# Designing a minibinder for a UspA domain-containing protein

Target, a UspA domain-containing protein from Halomonadaceae: MFKSLLVPIDGSEDSHIALNVACQLAAPVQGKLYLLNVRDPYPQLHDAELLSVEAAIKAASVETANREGRAILDAALDTLPSFPGYNGEFDLLVKQGSPARVIVSEAERLGVDAIVMGSRGVGQFKGLMIGSVSHKVTHVAKCRVICVHETPHQHATRATHEFVDVD

Starting binder: SYKPLSKKEKKSFRKYFNKNKKKLDEDPDSKEAYNMIQATALAILLFAFGVPPSNDKAFNIALEIRNEARKFKSFDEFLKEVEKLGRKL

Backbone model:
């Protein structure tokens, strides 16, 4: 029973498929979905001459990254079909850091029942069964991790359907 | 309310712009260099016009500047454009 799920989203097709699967898993109890985008750490400027200029540039970098992360999450929500299976709550989270560490840390902080994530991220080779982020998350996470991937044909639709039916 | 950047502020902003423009010239796909040029423009808008980075008009100006980042030949050209667009705030 999935009352709360964490869904890391990086803009990849696998992450959008993972969001759809998470909606299906949460639908029976209208569970809460936490959508997470992880931004690279903001640049640290070791040779800054003025603290106020450096602080302002850092603050501007944070705002830019937050808007980019939010746009990625909004775009993922736009990929969901207009069907009535899930009417639950989405919490949108944008965090900075290394993706696997942030994903595991947020899952623990929020006490989610499972992490639902794409097997591969943006720019990963499509022949790859599992990307580096999802591999690290499955190794370290204390909760269930459900990895999802796109297949080239309707096999992905049957695989997703079979996965949902097993649950 | 426009307030020209001080000599000390210009020196610091110039250093950030030049560093990241060099990175961008060496790697035109450098997302980090584009992000830093955008952030530099936003910070200038804060200093020269008192407008926080969260302001939508300021953010859109900085994004416009980012999209043209490869065209600037110098910090002075970059600063003139930031100030020109910032006067529309």
């Amino acid at each position: 029973m999935f009352k709360s799920l964490l869904v890391p989203i990086d803009g990849s097709e696998d992450s959008h498929i993972a969001l759809n699967v998470a909606c299906q898993l949460a639908a029976p109890v209208q569970g809460k979905l936490y959508l997470l985008n992880v931004r690279d750490p903001y640049p640290q400027l070791h040779d800054a001459e003025l603290l106020s200029v450096e602080a302002a540039i850092k603050a501007a970098s944070v705002e830019t990254a937050n808007r980019e992360g939010r746009a990625i999450l909004d775009a993922a929500l736009d990929t969901l079909p207009s069907f009535p299976g899930y009417n639950g709550e989405f919490d949108l989270l944008v965090k900075q850091g290394s993706p696997a560490r942030v994903i595991v840390s947020e899952a623990e902080r929020l006490g989610v029942d499972a992490i639902v994530m794409g097997s591969r991220g943006v720019g990963q080779f499509k022949g790859l069964m599992i990307g580096s982020v999802s591999h690290k998350v499955t190794h370290v996470a204390k909760c269930r991790v459900i990895c999802v991937h796109e297949t080239p044909h309707q096999h992905a639709t049957r695989a997703t359907h079979e996965f949902v039916d097993v649950d | 309310s426009y307030k020209p950047l001080s000599k000390k502020e210009k020196k610091s902003f110039r250093k950030y712009f030049n560093k990241n423009k060099k990175k961008l010239d060496e790697d035109p796909d450098s997302k980090e260099a584009y992000n830093m040029i955008q952030a530099t423009a936003l910070a200038i808008l804060l200093f020269a016009f008192g407008v926080p980075p969260s302001n939508d008009k300021a953010f859109n100006i900085a994004l416009e500047i980012r999209n043209e980042a490869r065209k600037f030949k110098s910090f002075d050209e970059f600063l003139k454009e930031v100030e020109k667009l910032g006067r529309k705030l």

All structures, and all gains, losses and ties in binding, are computed rather than measured.

## Design 1

Following the mutation of glutamine 38 to phenylalanine, how does the binder compare with the starting sequence?

Result: It is predicted to bind comparably. In the binder's second helix, Gln38 only grazes target Thr64. The ring also brushes target Ala60 but packs firmly against neither. The parent sequence, meaning the best so far, stays unchanged.

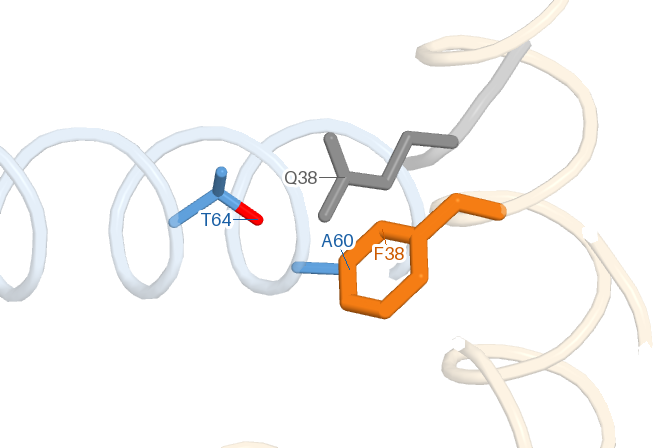
Glutamine 38 (gray) to phenylalanine (orange), with target Ala60 and Thr64 (blue). Throughout, dashed lines are the polar contacts of just the one model drawn; the discussion ignores those that don't recur across predictions.

## Design 2

Is complex formation favoured or disfavoured by mutating glutamine 38 to asparagine, aspartate 56 to proline and phenylalanine 59 to tyrosine?

Result: Disfavoured in the prediction, so the parent sequence stays. Binder Asn38 hydrogen-bonds to target Thr64, and the tyrosine preserves packing against target Thr64 and Arg67. However, proline removes the third helix's salt bridge to Arg67, which may outweigh the new bond.

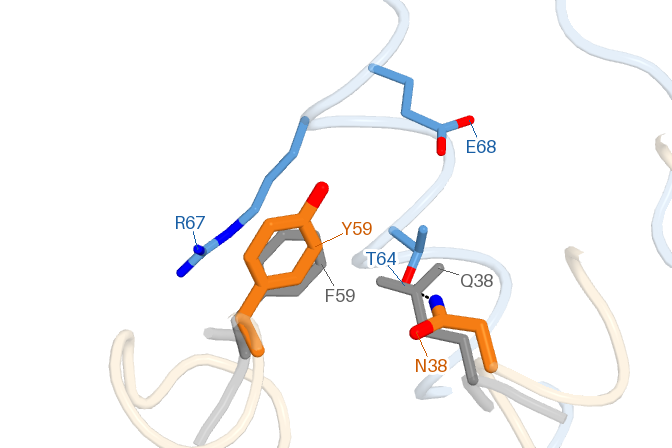
Phenylalanine 59 to tyrosine and glutamine 38 to asparagine, with target Thr64, Arg67 and Glu68.

## Design 3

Does mutating serine 12 to threonine leave binding better or worse?

Result: Neither; predicted binding is about equal, and serine stays. Both small side chains rest against target Val53 from the first helix. Binder Glu9 now meets Val53 too, without evident benefit.

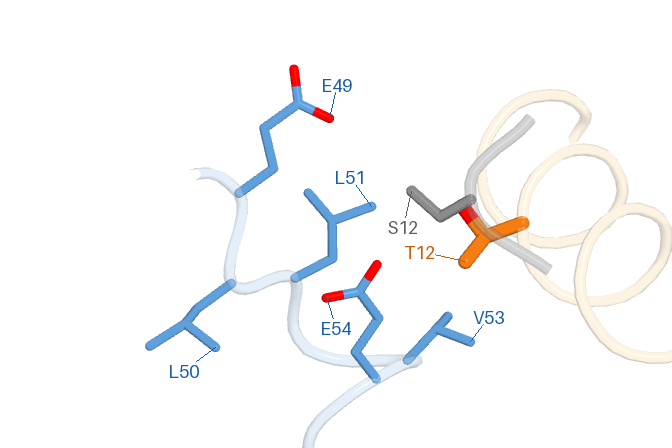
Serine 12 to threonine, with target Leu50, Val53 and their neighbours.

## Design 4

Does mutating phenylalanine 47 to tyrosine, serine 54 to proline and phenylalanine 59 to leucine strengthen binding?

Result: No, computed binding stays about the same. The binder shifts, and its Tyr47 hydrogen-bonds to the backbone of target Leu51 and Ser52. Binder positions 54 and 59 leave target Arg67 for Ser98 and Gln96, respectively. Gains and losses seem to cancel, and the mutations are dropped.

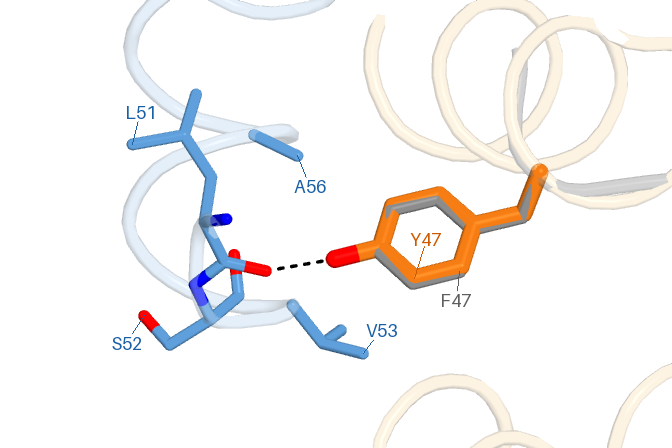
Phenylalanine 47 to tyrosine, with target Leu51, Ser52, Val53 and Ala56, the old binder overlaid on the new pose.

## Design 5

Can a variant changing lysine 3 to phenylalanine and aspartate 56 to proline out-bind the parent sequence?

Result: No, it is predicted to fall far short and is discarded. Binder Lys3 has no lasting target contact, whereas Asp56 pairs with target Arg67. The variant cannot be placed reliably, so blaming the lost charge is only an inference.

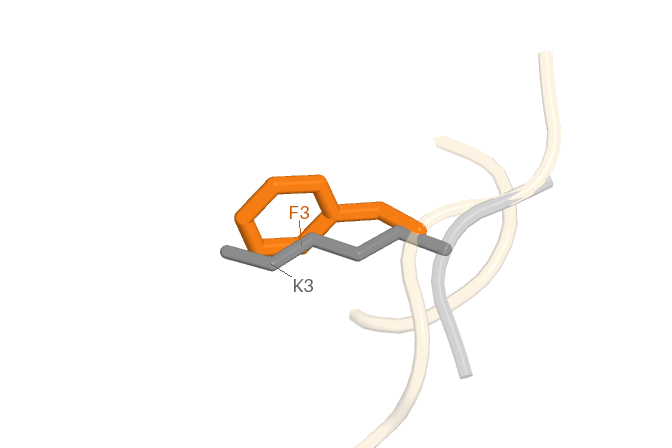
Lysine 3 to phenylalanine, overlaid on the earlier pose.

## Design 6

Would you expect mutating threonine 40 to leucine to help the binder engage the target?

Result: Yes, it is predicted to help, and this becomes the parent sequence. In the second helix, binder Thr40 scarcely reaches target Ile57, while the longer, nonpolar leucine packs against it, probably burying it better. Binder Met36 also meets Ile57 as binder Phe13 leaves it, and binder Gln38 hydrogen-bonds to target Thr64.

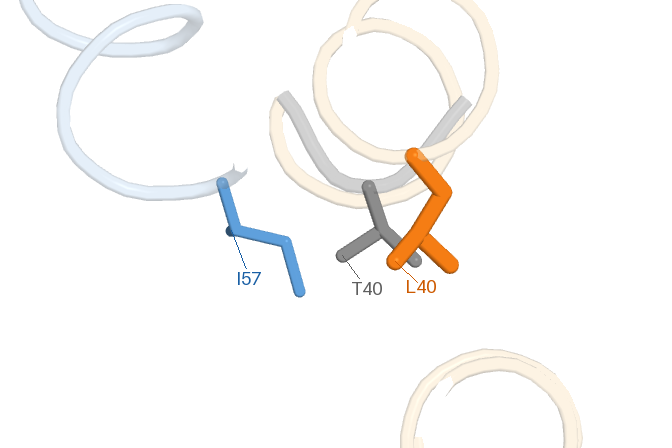
Threonine 40 to leucine, with target Ile57.

## Design 7

After mutating serine 12 to glutamine and alanine 43 to tyrosine, how does binding compare with the parent sequence?

Result: It is predicted to be far worse, and neither mutation is kept. Binder Ser12 lies against target Val53, and binder Ala43 against target Ala56 and Ile57. Larger side chains may not fit, though no dependable complex emerges to show this.

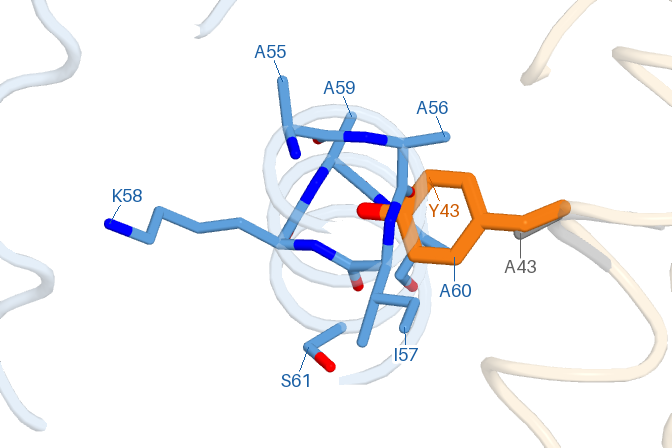
Alanine 43 to tyrosine, overlaid on the earlier pose, with target Ala55 through Ser61.

## Design 8

Is complex formation favoured or disfavoured by mutating alanine 39 to phenylalanine, leucine 46 to methionine and glutamate 64 to serine?

Result: Favoured in the prediction, and all three carry forward. Where binder Ala39 only skims the surface, Phe39 reaches from the second helix to target Pro43, Ala60, Ser61 and Thr64. Binder Met46 firms up a glancing contact with target Ala56, while binder position 64 stays off the interface. Binder Lys15 and Lys31 gain salt bridges to target Glu49 and Asp40. Fuller packing plausibly helps, but no mutation is tested alone.

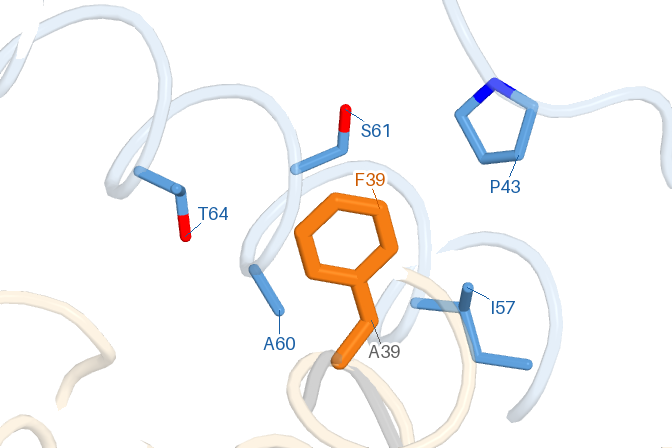
Alanine 39 to phenylalanine, with target Pro43, Ala60, Ser61 and Thr64, the old binder overlaid on the new pose.

## Design 9

Does mutating phenylalanine 39 to alanine and methionine 46 to tyrosine leave binding better or worse?

Result: Far worse, as modelled, so the parent sequence stands. Of the ring's target contacts, alanine retains only Ala60. Binder Tyr46 gives up target Ala56 and merely brushes Leu50, and both recently gained salt bridges disappear. Lost packing at either position could be responsible.

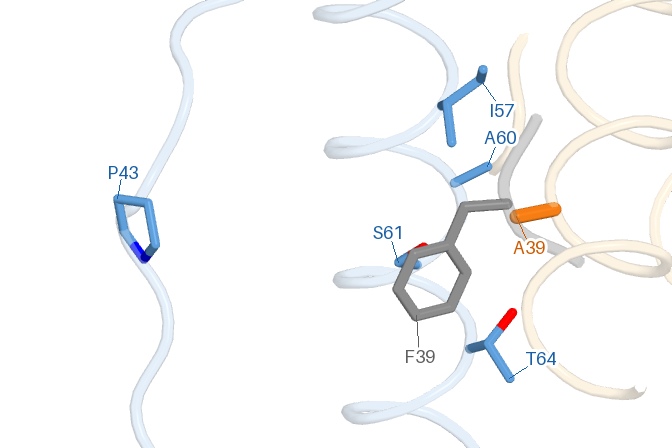
Phenylalanine 39 to alanine, with target Pro43, Ile57, Ala60, Ser61 and Thr64.

## Design 10

Does mutating phenylalanine 13 to alanine and lysine 19 to glycine strengthen binding?

Result: No, predicted binding gets much weaker, and both are dropped. Binder Phe13 contacts target Val53, while binder Lys19 has no stable target partner. The variant's placement is uncertain, but alanine may sacrifice hydrophobic packing and glycine may loosen the first helix.

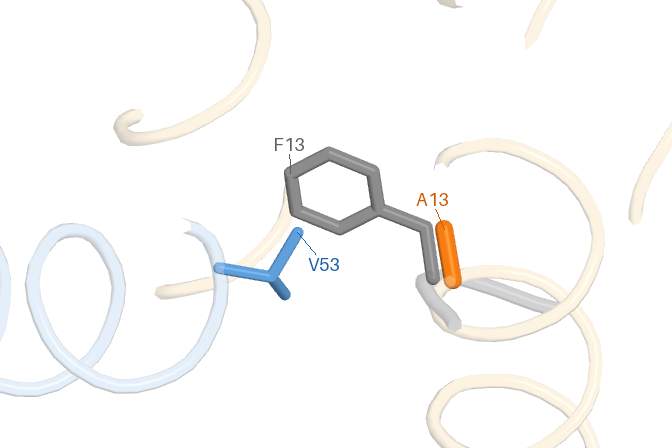
Phenylalanine 13 to alanine, overlaid on the earlier pose, with target Val53.

## Design 11

Can the asparagine 55 to tryptophan variant out-bind the parent sequence?

Result: No, its computed binding falls far short, so asparagine stays. In the binder's loop, Asn55 lightly touches target Arg67, whereas tryptophan finds no steady partner. The binder shifts and loses contacts with target Glu49, Ser52 and Ala59, suggesting that the bulk disturbs the interface indirectly.

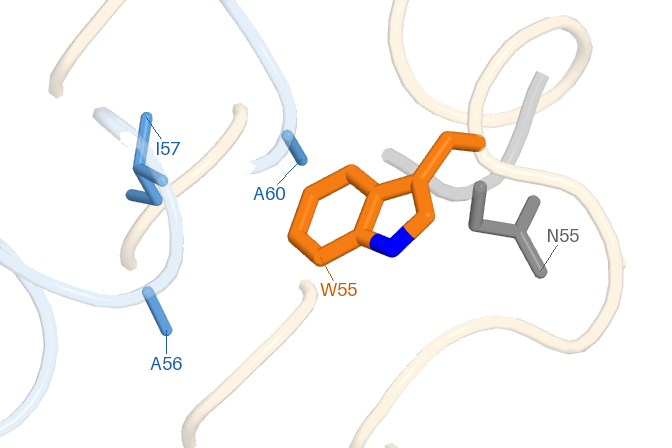
Asparagine 55 to tryptophan, with target Ala56, Ile57 and Ala60, the old binder overlaid on the new pose.

## Design 12

Would you expect mutating alanine 43 to serine and serine 54 to asparagine to help engagement?

Result: Yes, it is predicted to help, and both join the parent sequence. Binder Ser43 still fits against target Ala56 and adds hydrogen bonds to the backbone of Ala56 and Ile57. Binder Asn54 preserves the loop's backbone hydrogen bond to target Arg67. The new hydroxyl is a plausible cause, though the mutations are not tested separately.

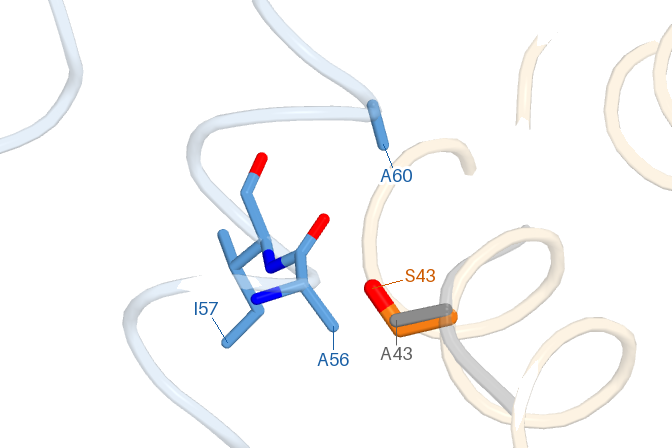
Alanine 43 to serine, with target Ala56, Ile57 and Ala60.

## Design 13

Following the mutations serine 12 to proline and leucine 40 to isoleucine, how does the binder compare with the parent sequence?

Result: It is predicted to bind far worse and is set aside. Binder Ser12 contacts target Leu50 and Val53, and binder Leu40 contacts target Ile57. The variant has no trustworthy bound structure. Proline may distort the first helix, and isoleucine, branched near the backbone like threonine, may lack leucine's reach.

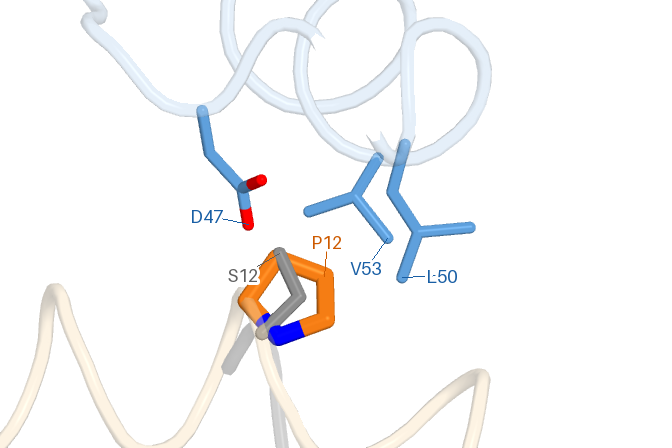
Serine 12 to proline, overlaid on the earlier pose, with target Asp47, Leu50 and Val53.

## Design 14

Is complex formation favoured or disfavoured by mutating lysine 31 to methionine, leucine 40 to threonine and leucine 42 to lysine?

Result: Disfavoured, as computed, so none is kept. Binder Met31 loses the salt bridge to target Asp40, and binder Thr40 hardly reaches target Ile57. Binder Lys42 still meets target Ala60 but brings charge to a nonpolar contact. Each could contribute.

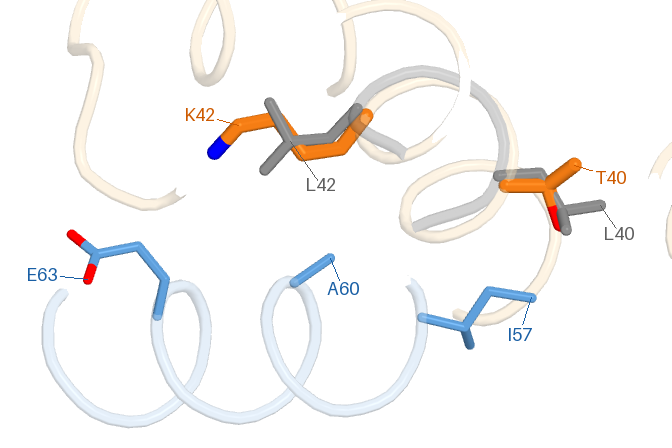
Leucine 42 to lysine and leucine 40 to threonine, with target Ile57, Ala60 and Glu63.

## Design 15

Does mutating leucine 42 to phenylalanine and aspartate 56 to proline leave binding better or worse?

Result: Far worse in the prediction, and the parent sequence stays. No reliable complex emerges. The ring may crowd target Ala60, where leucine fits, and proline cannot maintain the salt bridge to target Arg67.

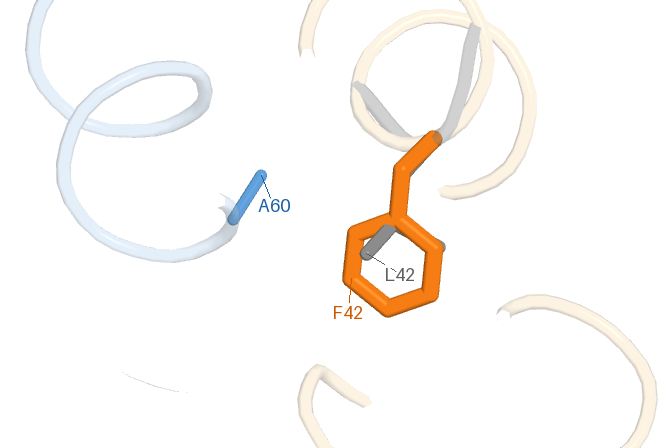
Leucine 42 to phenylalanine, overlaid on the earlier pose, with target Ala60.

## What this target wants

Design 12 is the best overall, with far better predicted binding than the start. It carries the new residues Phe39, Leu40, Ser43, Met46, Asn54 and Ser64.

Final binder: SYKPLSKKEKKSFRKYFNKNKKKLDEDPDSKEAYNMIQFLALSILMFAFGVPPNNDKAFNIALSIRNEARKFKSFDEFLKEVEKLGRKL

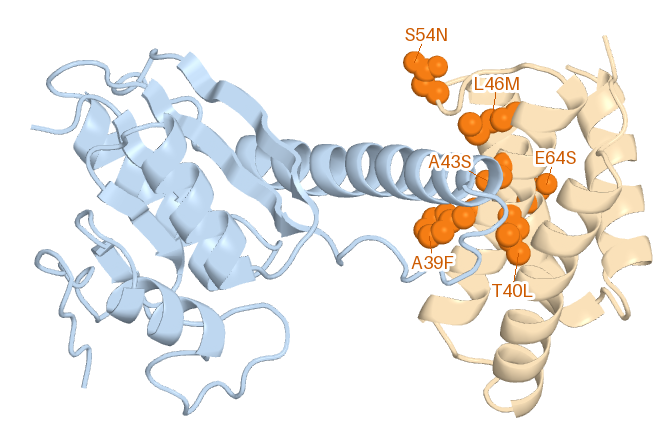
The final complex, with the target pale blue, the binder pale orange and mutated side chains as orange spheres.

The predictions favour a largely hydrophobic face against the target helix around Val53, Ala56, Ile57 and Ala60. The binder's second helix supplies aromatic Phe39 and Phe47, nonpolar Met36, Leu40, Leu42 and Met46, and a small hydrogen-bonding residue at 43. Only Leu40 shows its benefit in isolation. The binder's first helix covers target Val53 with aromatic Phe13 and Tyr16, plus serine or threonine at 12.

Around this face, the predictions favour complementary charges: binder Lys31 with target Asp40, and binder Asp56 with target Arg67, which binder Asn54 and Phe59 also contact.

They disfavour tryptophan at binder position 55. On the less certain evidence of combined mutations, they also disfavour proline at 12 or 56, tyrosine at 43 or 46, alanine at 13 or 39, and the replacements tried for Leu40 and Leu42.